The surface this binder covers on the RapZ C-terminal domain-containing protein from Actinomycetes is a largely hydrophobic patch, formed by two helices and the loops beside them. The structures here are computed, so every effect on binding is a prediction too.

Target sequence: MNHPTPTDAPPRTPLAWVVVESFGYGHAAAPLADVTVDTRASLRNPHHDPAMRFLTGLDESVRRHVMTTAGAAGLAAHLTLLAVGMVADLDDIRQRQVRVAIGCVGGRHRSVALAEEVTARLRTLGVPAEVSHRDITKPVLTKGQHR

Starting binder: MIFGESEEEVKRQIREFIERNGSATLAAFVFKFLIQRASAPGHEFTSDEFAAFIRDVKRLWREVVAEMRAEQ

Computed backbone of the complex, before any changes:
Amino acid sequence: MNHPTPTDAPPRTPLAWVVVESFGYGHAAAPLADVTVDTRASLRNPHHDPAMRFLTGLDESVRRHVMTTAGAAGLAAHLTLLAVGMVADLDDIRQRQVRVAIGCVGGRHRSVALAEEVTARLRTLGVPAEVSHRDITKPVLTKGQHR
Amino acid sequence: MIFGESEEEVKRQIREFIERNGSATLAAFVFKFLIQRASAPGHEFTSDEFAAFIRDVKRLWREVVAEMRAEQ
């Protein structure tokens, strides 16, 4: 199936002004973004609870756990404010979006939870925002990776 | 109209904000304005509506800055 050409489907304002992407440094380099956040040192890694290992930051229990970690709520607030400021500086959304990349080691817990939280806060403010999770379906990293 | 407020009223708010915070604080004004208005019950931005909102607020901001400079 072919994508429409500019003649067949004229350019449209993107559905979102901010795109938030979670990722794992253990899987691949950070994606290209206007803002890249490394949570490995600033947010406490969830301990090795076997039940949480098979969950992700999309699960309410993990998200709650991450967001009650010292510094997490403040980081979410600061990222939200930064994204709004960058959106305010855009001349034309049709040319580009603000991209925020949030990373942890595995890309499953901290980065996913924080990306969901920031996106939700942006949407509550009325800012059209999307979230994606680059590494959420990849294997859990082993003990050879530092926390 | 910007979310039911006249352009004159929005410009008054912008002027007051600049007087307190300076003319380099557009981002902070946008954040404050969004908190007060975009979360109103039954109202959500489409991407096109948000584009129009940002364009209009930035235009009014520039007008107020120009007006204030002309008064110096």

At the outset, the binder's second helix lies against target Leu81, Val84, Gly85, Ala88 and Leu125, while its third covers target Trp17, Val87, Val127 and Pro128.

The first variant is H43Y, at a binder loop histidine with no steady target contact. It shifts predicted binding unfavorably. The complex cannot be modelled reliably, so the contacts offer no explanation.

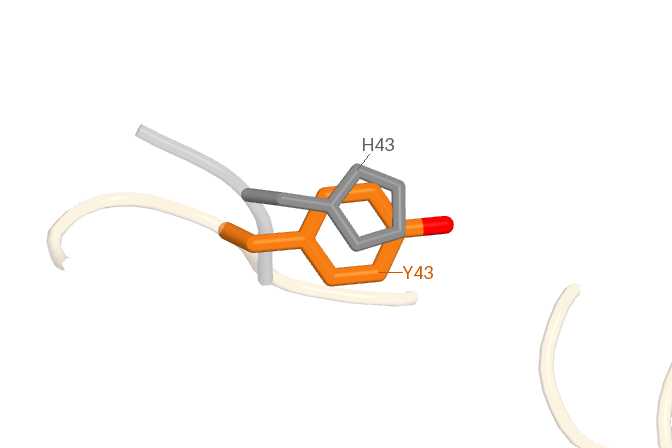
H43Y overlaid on the earlier pose, with the old side chain gray, the new one orange and no target residue (blue in other close-ups) near enough to draw. Throughout, dashed lines are the polar contacts of just the one model drawn; the text goes by what most predictions agree on, which may be fewer bonds.

S47K replaces a third-helix serine that touches target Leu15 and hydrogen-bonds to Trp17 and the Pro14 backbone. The modelled association seems to deteriorate. No dependable pose emerges, but a long lysine may be a poor substitute for a short hydroxyl near the target's backbone.

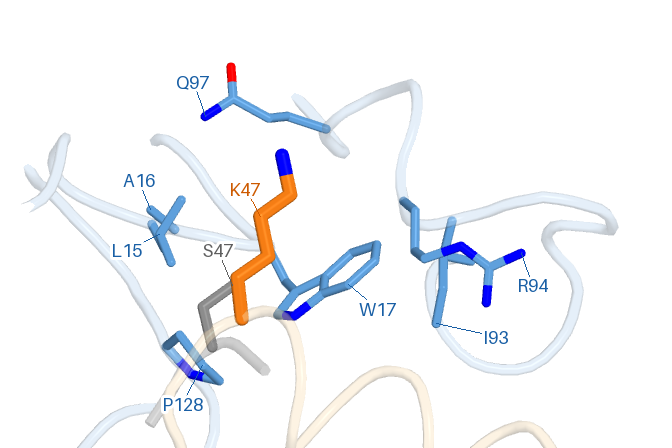
S47K near target Leu15, Trp17 and Arg94.

A51W enlarges a third-helix alanine resting on target Trp17. This variant is predicted to bind more loosely. Its placement is uncertain; plausibly there is no room for another indole here.

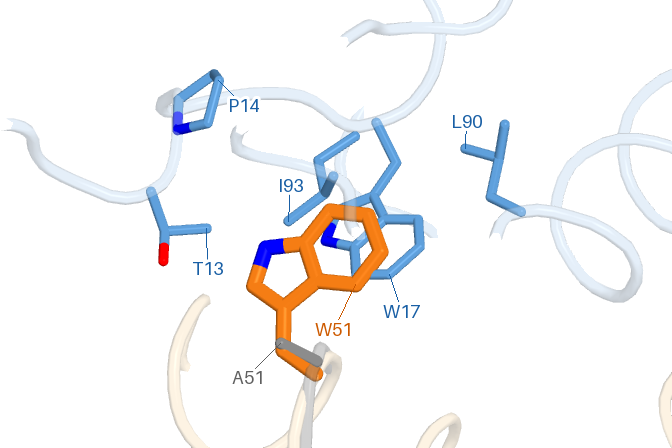
A51W overlaid on the earlier pose, near target Pro14, Trp17 and Leu90.

T46M changes a loop threonine that grazes target Pro128. Predicted binding strength shrinks, and the pose is unresolved. Threonine often caps the start of a helix, so the cost might lie within the binder.

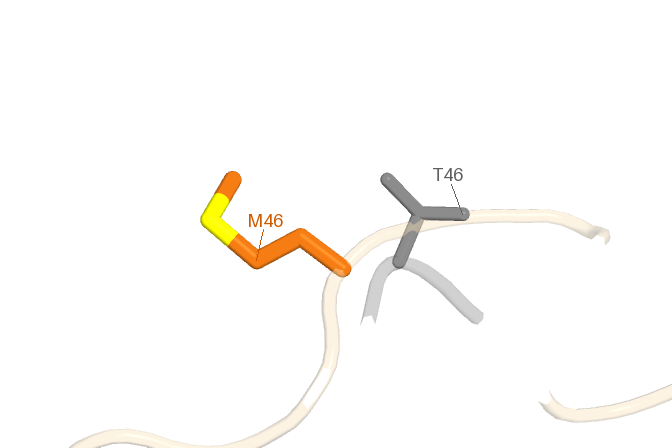
T46M overlaid on the earlier pose, with no target residue close enough to show.

A27G removes a second-helix methyl group that sits against target Gly85. The target is expected to be bound far better, making this the best design so far. Gly27 only brushes Val84, Gly85 and Ala88, but binder Leu26 now reaches Ala88 and binder Val30 reaches Val84. Losing the methyl probably lets the helices settle closer together.

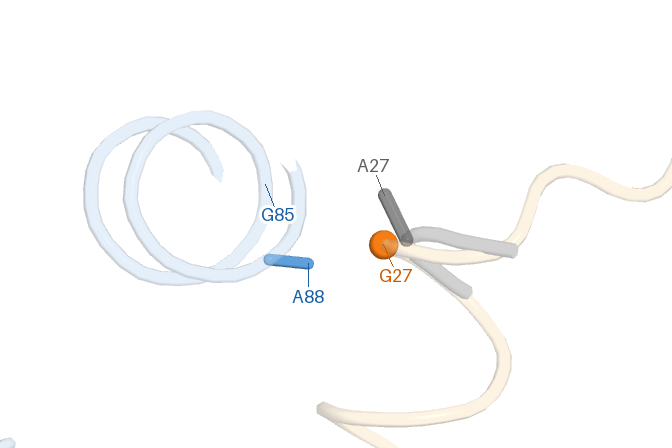
A27G facing target Gly85 and Ala88.

Next comes S47K on the Gly27 background, where the serine hydrogen-bonds to target Pro14, Leu15 and Trp17. The model makes this an inferior binder. Lysine touches Trp17 without those bonds, binder Ala51 loses Trp17, and binder Arg55 ends up near target Arg94. Lost hydrogen bonds and charge repulsion could both contribute.

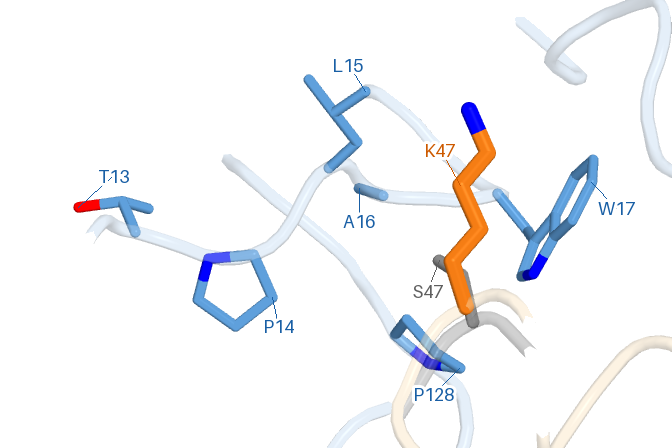
S47K beside target Pro14, Leu15 and Trp17.

I35A trims a second-helix isoleucine lying against target Leu125. Placed in the best design so far, it shifts predicted binding favorably and is carried forward. Alanine hardly reaches Leu125, and binder Ser47 loses its bond to Leu15, but binder Ile54 gains contact with Ala88. Less bulk may let the binder seat better.

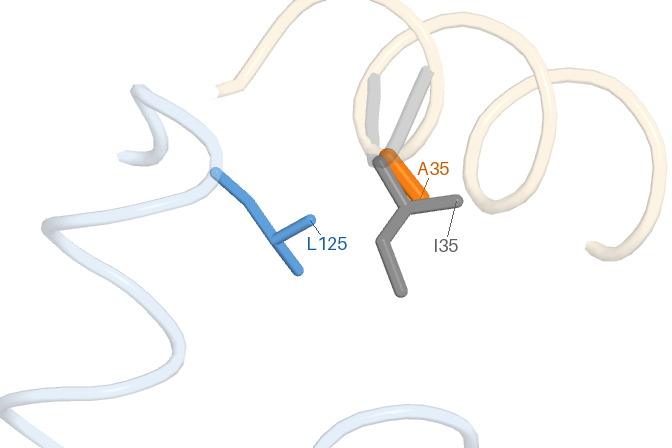
I35A next to target Leu125.

K58M replaces a third-helix lysine that hydrogen-bonds to the backbone of target Ala88 and Leu90. The computed association seems to deteriorate sharply, leaving no trustworthy pose. Methionine has similar reach but no amine, and presumably cannot satisfy the carbonyls at the end of this target helix.

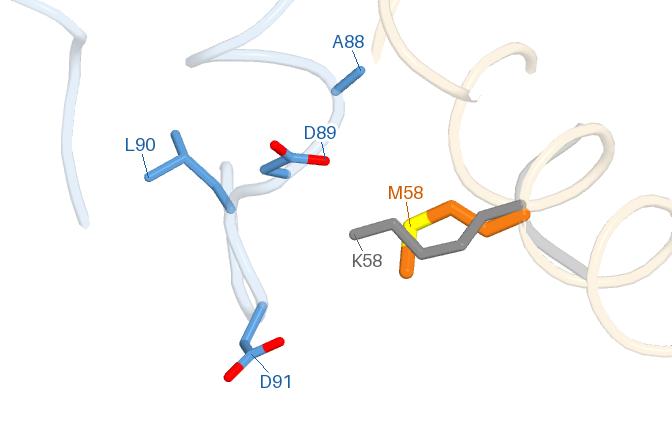
K58M overlaid on the earlier pose, near target Ala88, Asp89, Leu90 and Asp91.

The next variant combines H43Y and S47K. His43 has no steady partner, while Ser47 engages target Pro14, Leu15 and Trp17. The pair is predicted to bind far more loosely. Tyr43 skims Arg123 and Gly126, and Lys47 lies along the serine's old partners, keeping only a backbone bond to Trp17. Binder Phe45 gains contacts with Gly126 and Pro128, while Ile54 loses Ala88. The loss cannot be pinned on either change.

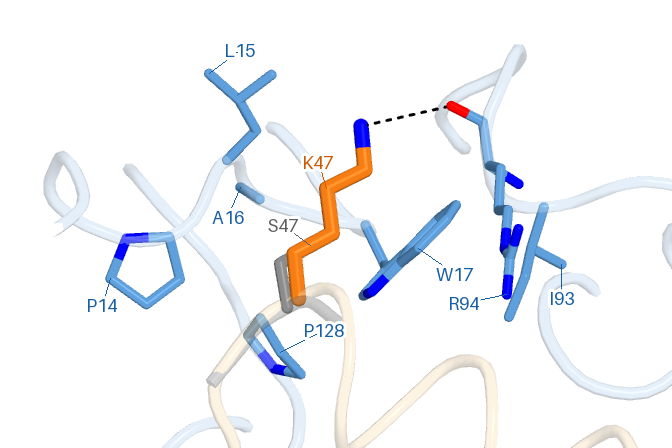
S47K in the double variant, near target Pro14, Leu15 and Trp17.

L34A shortens a second-helix leucine touching target Leu125. Computed binding strength shrinks greatly, with no reliable placement. Unlike its neighbor at position 35, this side chain probably supplies necessary hydrophobic bulk.

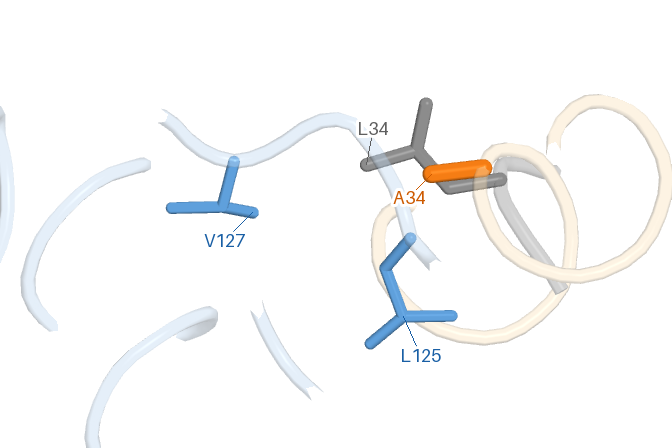
L34A near target Leu125 and Val127.

K11R, in the first helix, now comes together with H43Y; neither old residue holds a steady target contact. The target is predicted to be bound better, and both changes join the best design so far. The pose shifts: Tyr43 meets Leu125, while binder Phe31 and Leu34 leave it and Phe31 trades Val84 for Leu82. Binder Val30 gains Gly85, and the Gly27 backbone hydrogen-bonds to Asp89. Arg11 still has no steady contact. Since H43Y alone fared worse on the starting design, its value may depend on Arg11, the earlier changes, or both.

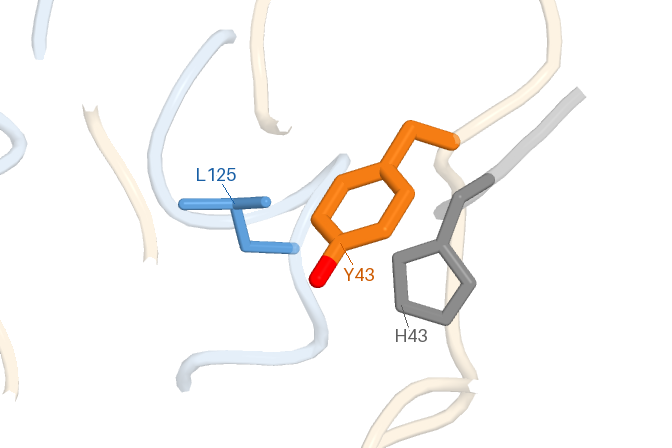
H43Y beside target Leu125, with the old binder overlaid on the new pose.

Y43F removes the hydroxyl from the tyrosine lying on target Leu125. The prediction is a much inferior binder. The ring still touches Leu125, but binder Val30 loses Val84 and Gly85, and binder Phe50 loses Pro128. The hydroxyl appears to matter in this background, though the contacts do not show why.

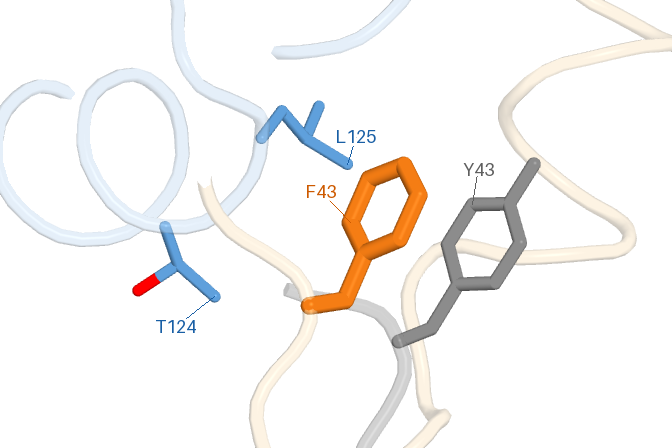
Y43F near target Thr124 and Leu125.

F50I changes the third-helix ring nestled among target Trp17, Val84, Val87, Gly126, Val127 and Pro128. It shifts predicted binding very unfavorably. Isoleucine touches only Leu125, binder Phe45 moves to Leu81, and the loop at binder positions 43 to 45 loses contacts with Thr124 and Leu125. The broad ring likely anchors the pose in a way a smaller, branched chain cannot.

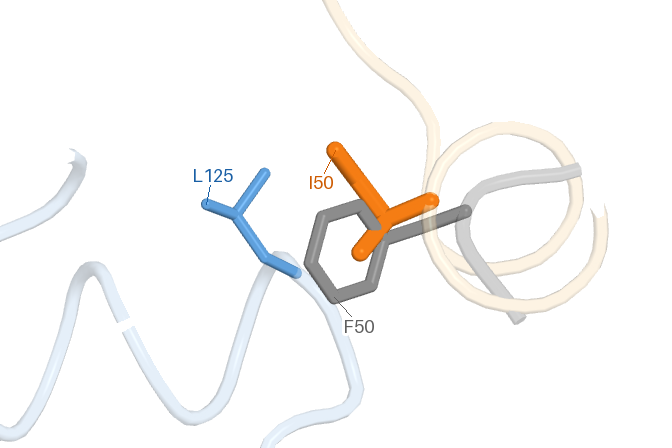
F50I near target Leu125, with the old binder overlaid on the new pose.

I54Y alters a third-helix isoleucine fitted against target Trp17, Val87 and Ala88. The modelled association seems to worsen greatly, and no convincing pose remains. Tyrosine may be too long and polar for this hydrophobic spot.

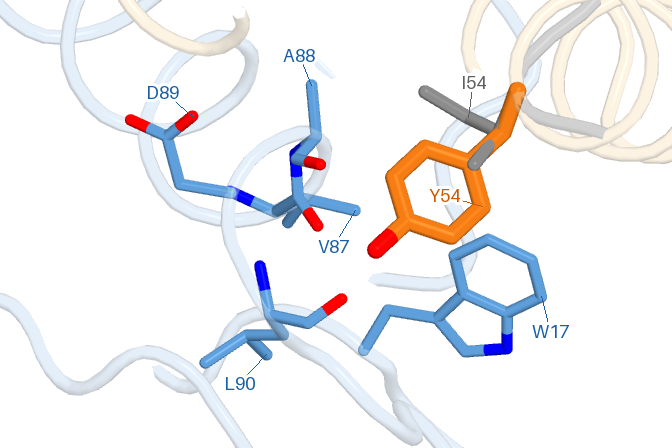
I54Y overlaid on the earlier pose, near target Trp17, Val87 and Ala88.

F31H and F45L arrive together. Binder Phe31 contacts target Leu81 and Leu82, while Phe45 touches Leu125 and forms backbone hydrogen bonds with Thr124 and Gly126. This variant is expected to bind far more loosely. His31 contacts Leu81 and Val84, Leu45 touches Gly126 without the backbone bonds, and binder Ile54 loses Trp17 and Val87. A more polar ring, a less well supported loop, or both could be responsible.

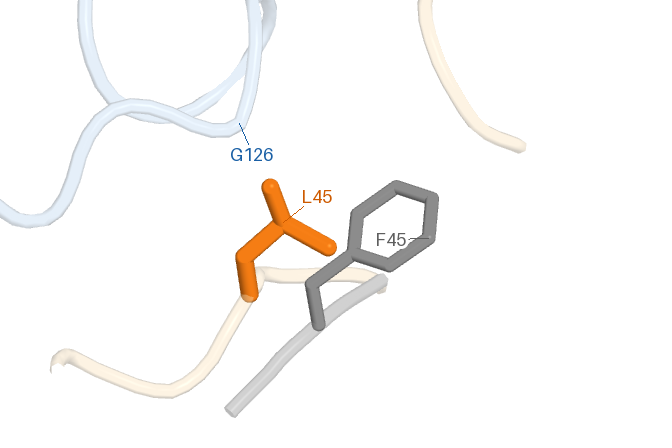
F45L in the double variant near target Gly126, with the old binder overlaid on the new pose.

T25S changes a loop threonine just before the second helix, in faint contact with target Asp89. Predicted binding strength falls steeply. Serine gains a hydrogen bond to Asp89, but binder Val30 loses Val84 and Gly85, and Ile54 loses Trp17. An exposed hydrogen bond probably cannot repay that lost hydrophobic contact.

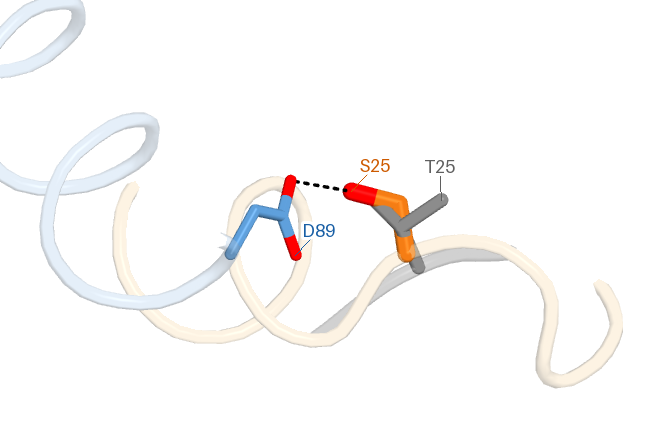
T25S beside target Asp89.

The best design overall carries K11R, A27G, I35A and H43Y. It has a confidently modelled interface and is predicted to bind far better than the start.

Final binder: MIFGESEEEVRRQIREFIERNGSATLGAFVFKFLAQRASAPGYEFTSDEFAAFIRDVKRLWREVVAEMRAEQ

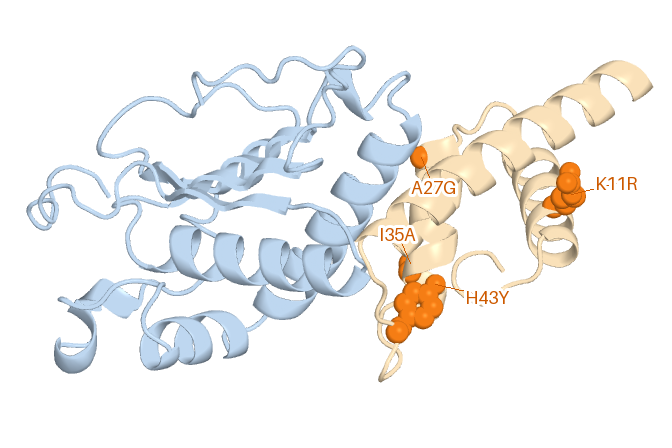
The final complex, with the target pale blue, the binder pale orange and the changed side chains as orange spheres.

For this target, the predictions favor a close-fitting hydrophobic face. That means phenylalanine at binder position 50 and isoleucine at 54 over target Trp17 and Val87, and leucine at 34 against Leu81 and Val84. Binder Leu26 and Val30 cover the region around Ala88, and Phe31 and Phe45 are worth keeping, though they were only changed together. Small residues are preferred nearby: glycine at 27 opposite target Gly85, and alanine at 35 and 51.

Around the edge, the models favor Lys58 for the target's backbone carbonyls, Thr25 near Asp89, and Tyr43 on Leu125, a benefit seen only alongside Arg11 and the two trimmed positions. They argue against lysine at 47, methionine at 46 or 58, large rings at 51 or 54, and gaining a peripheral hydrogen bond at the expense of hydrophobic contact.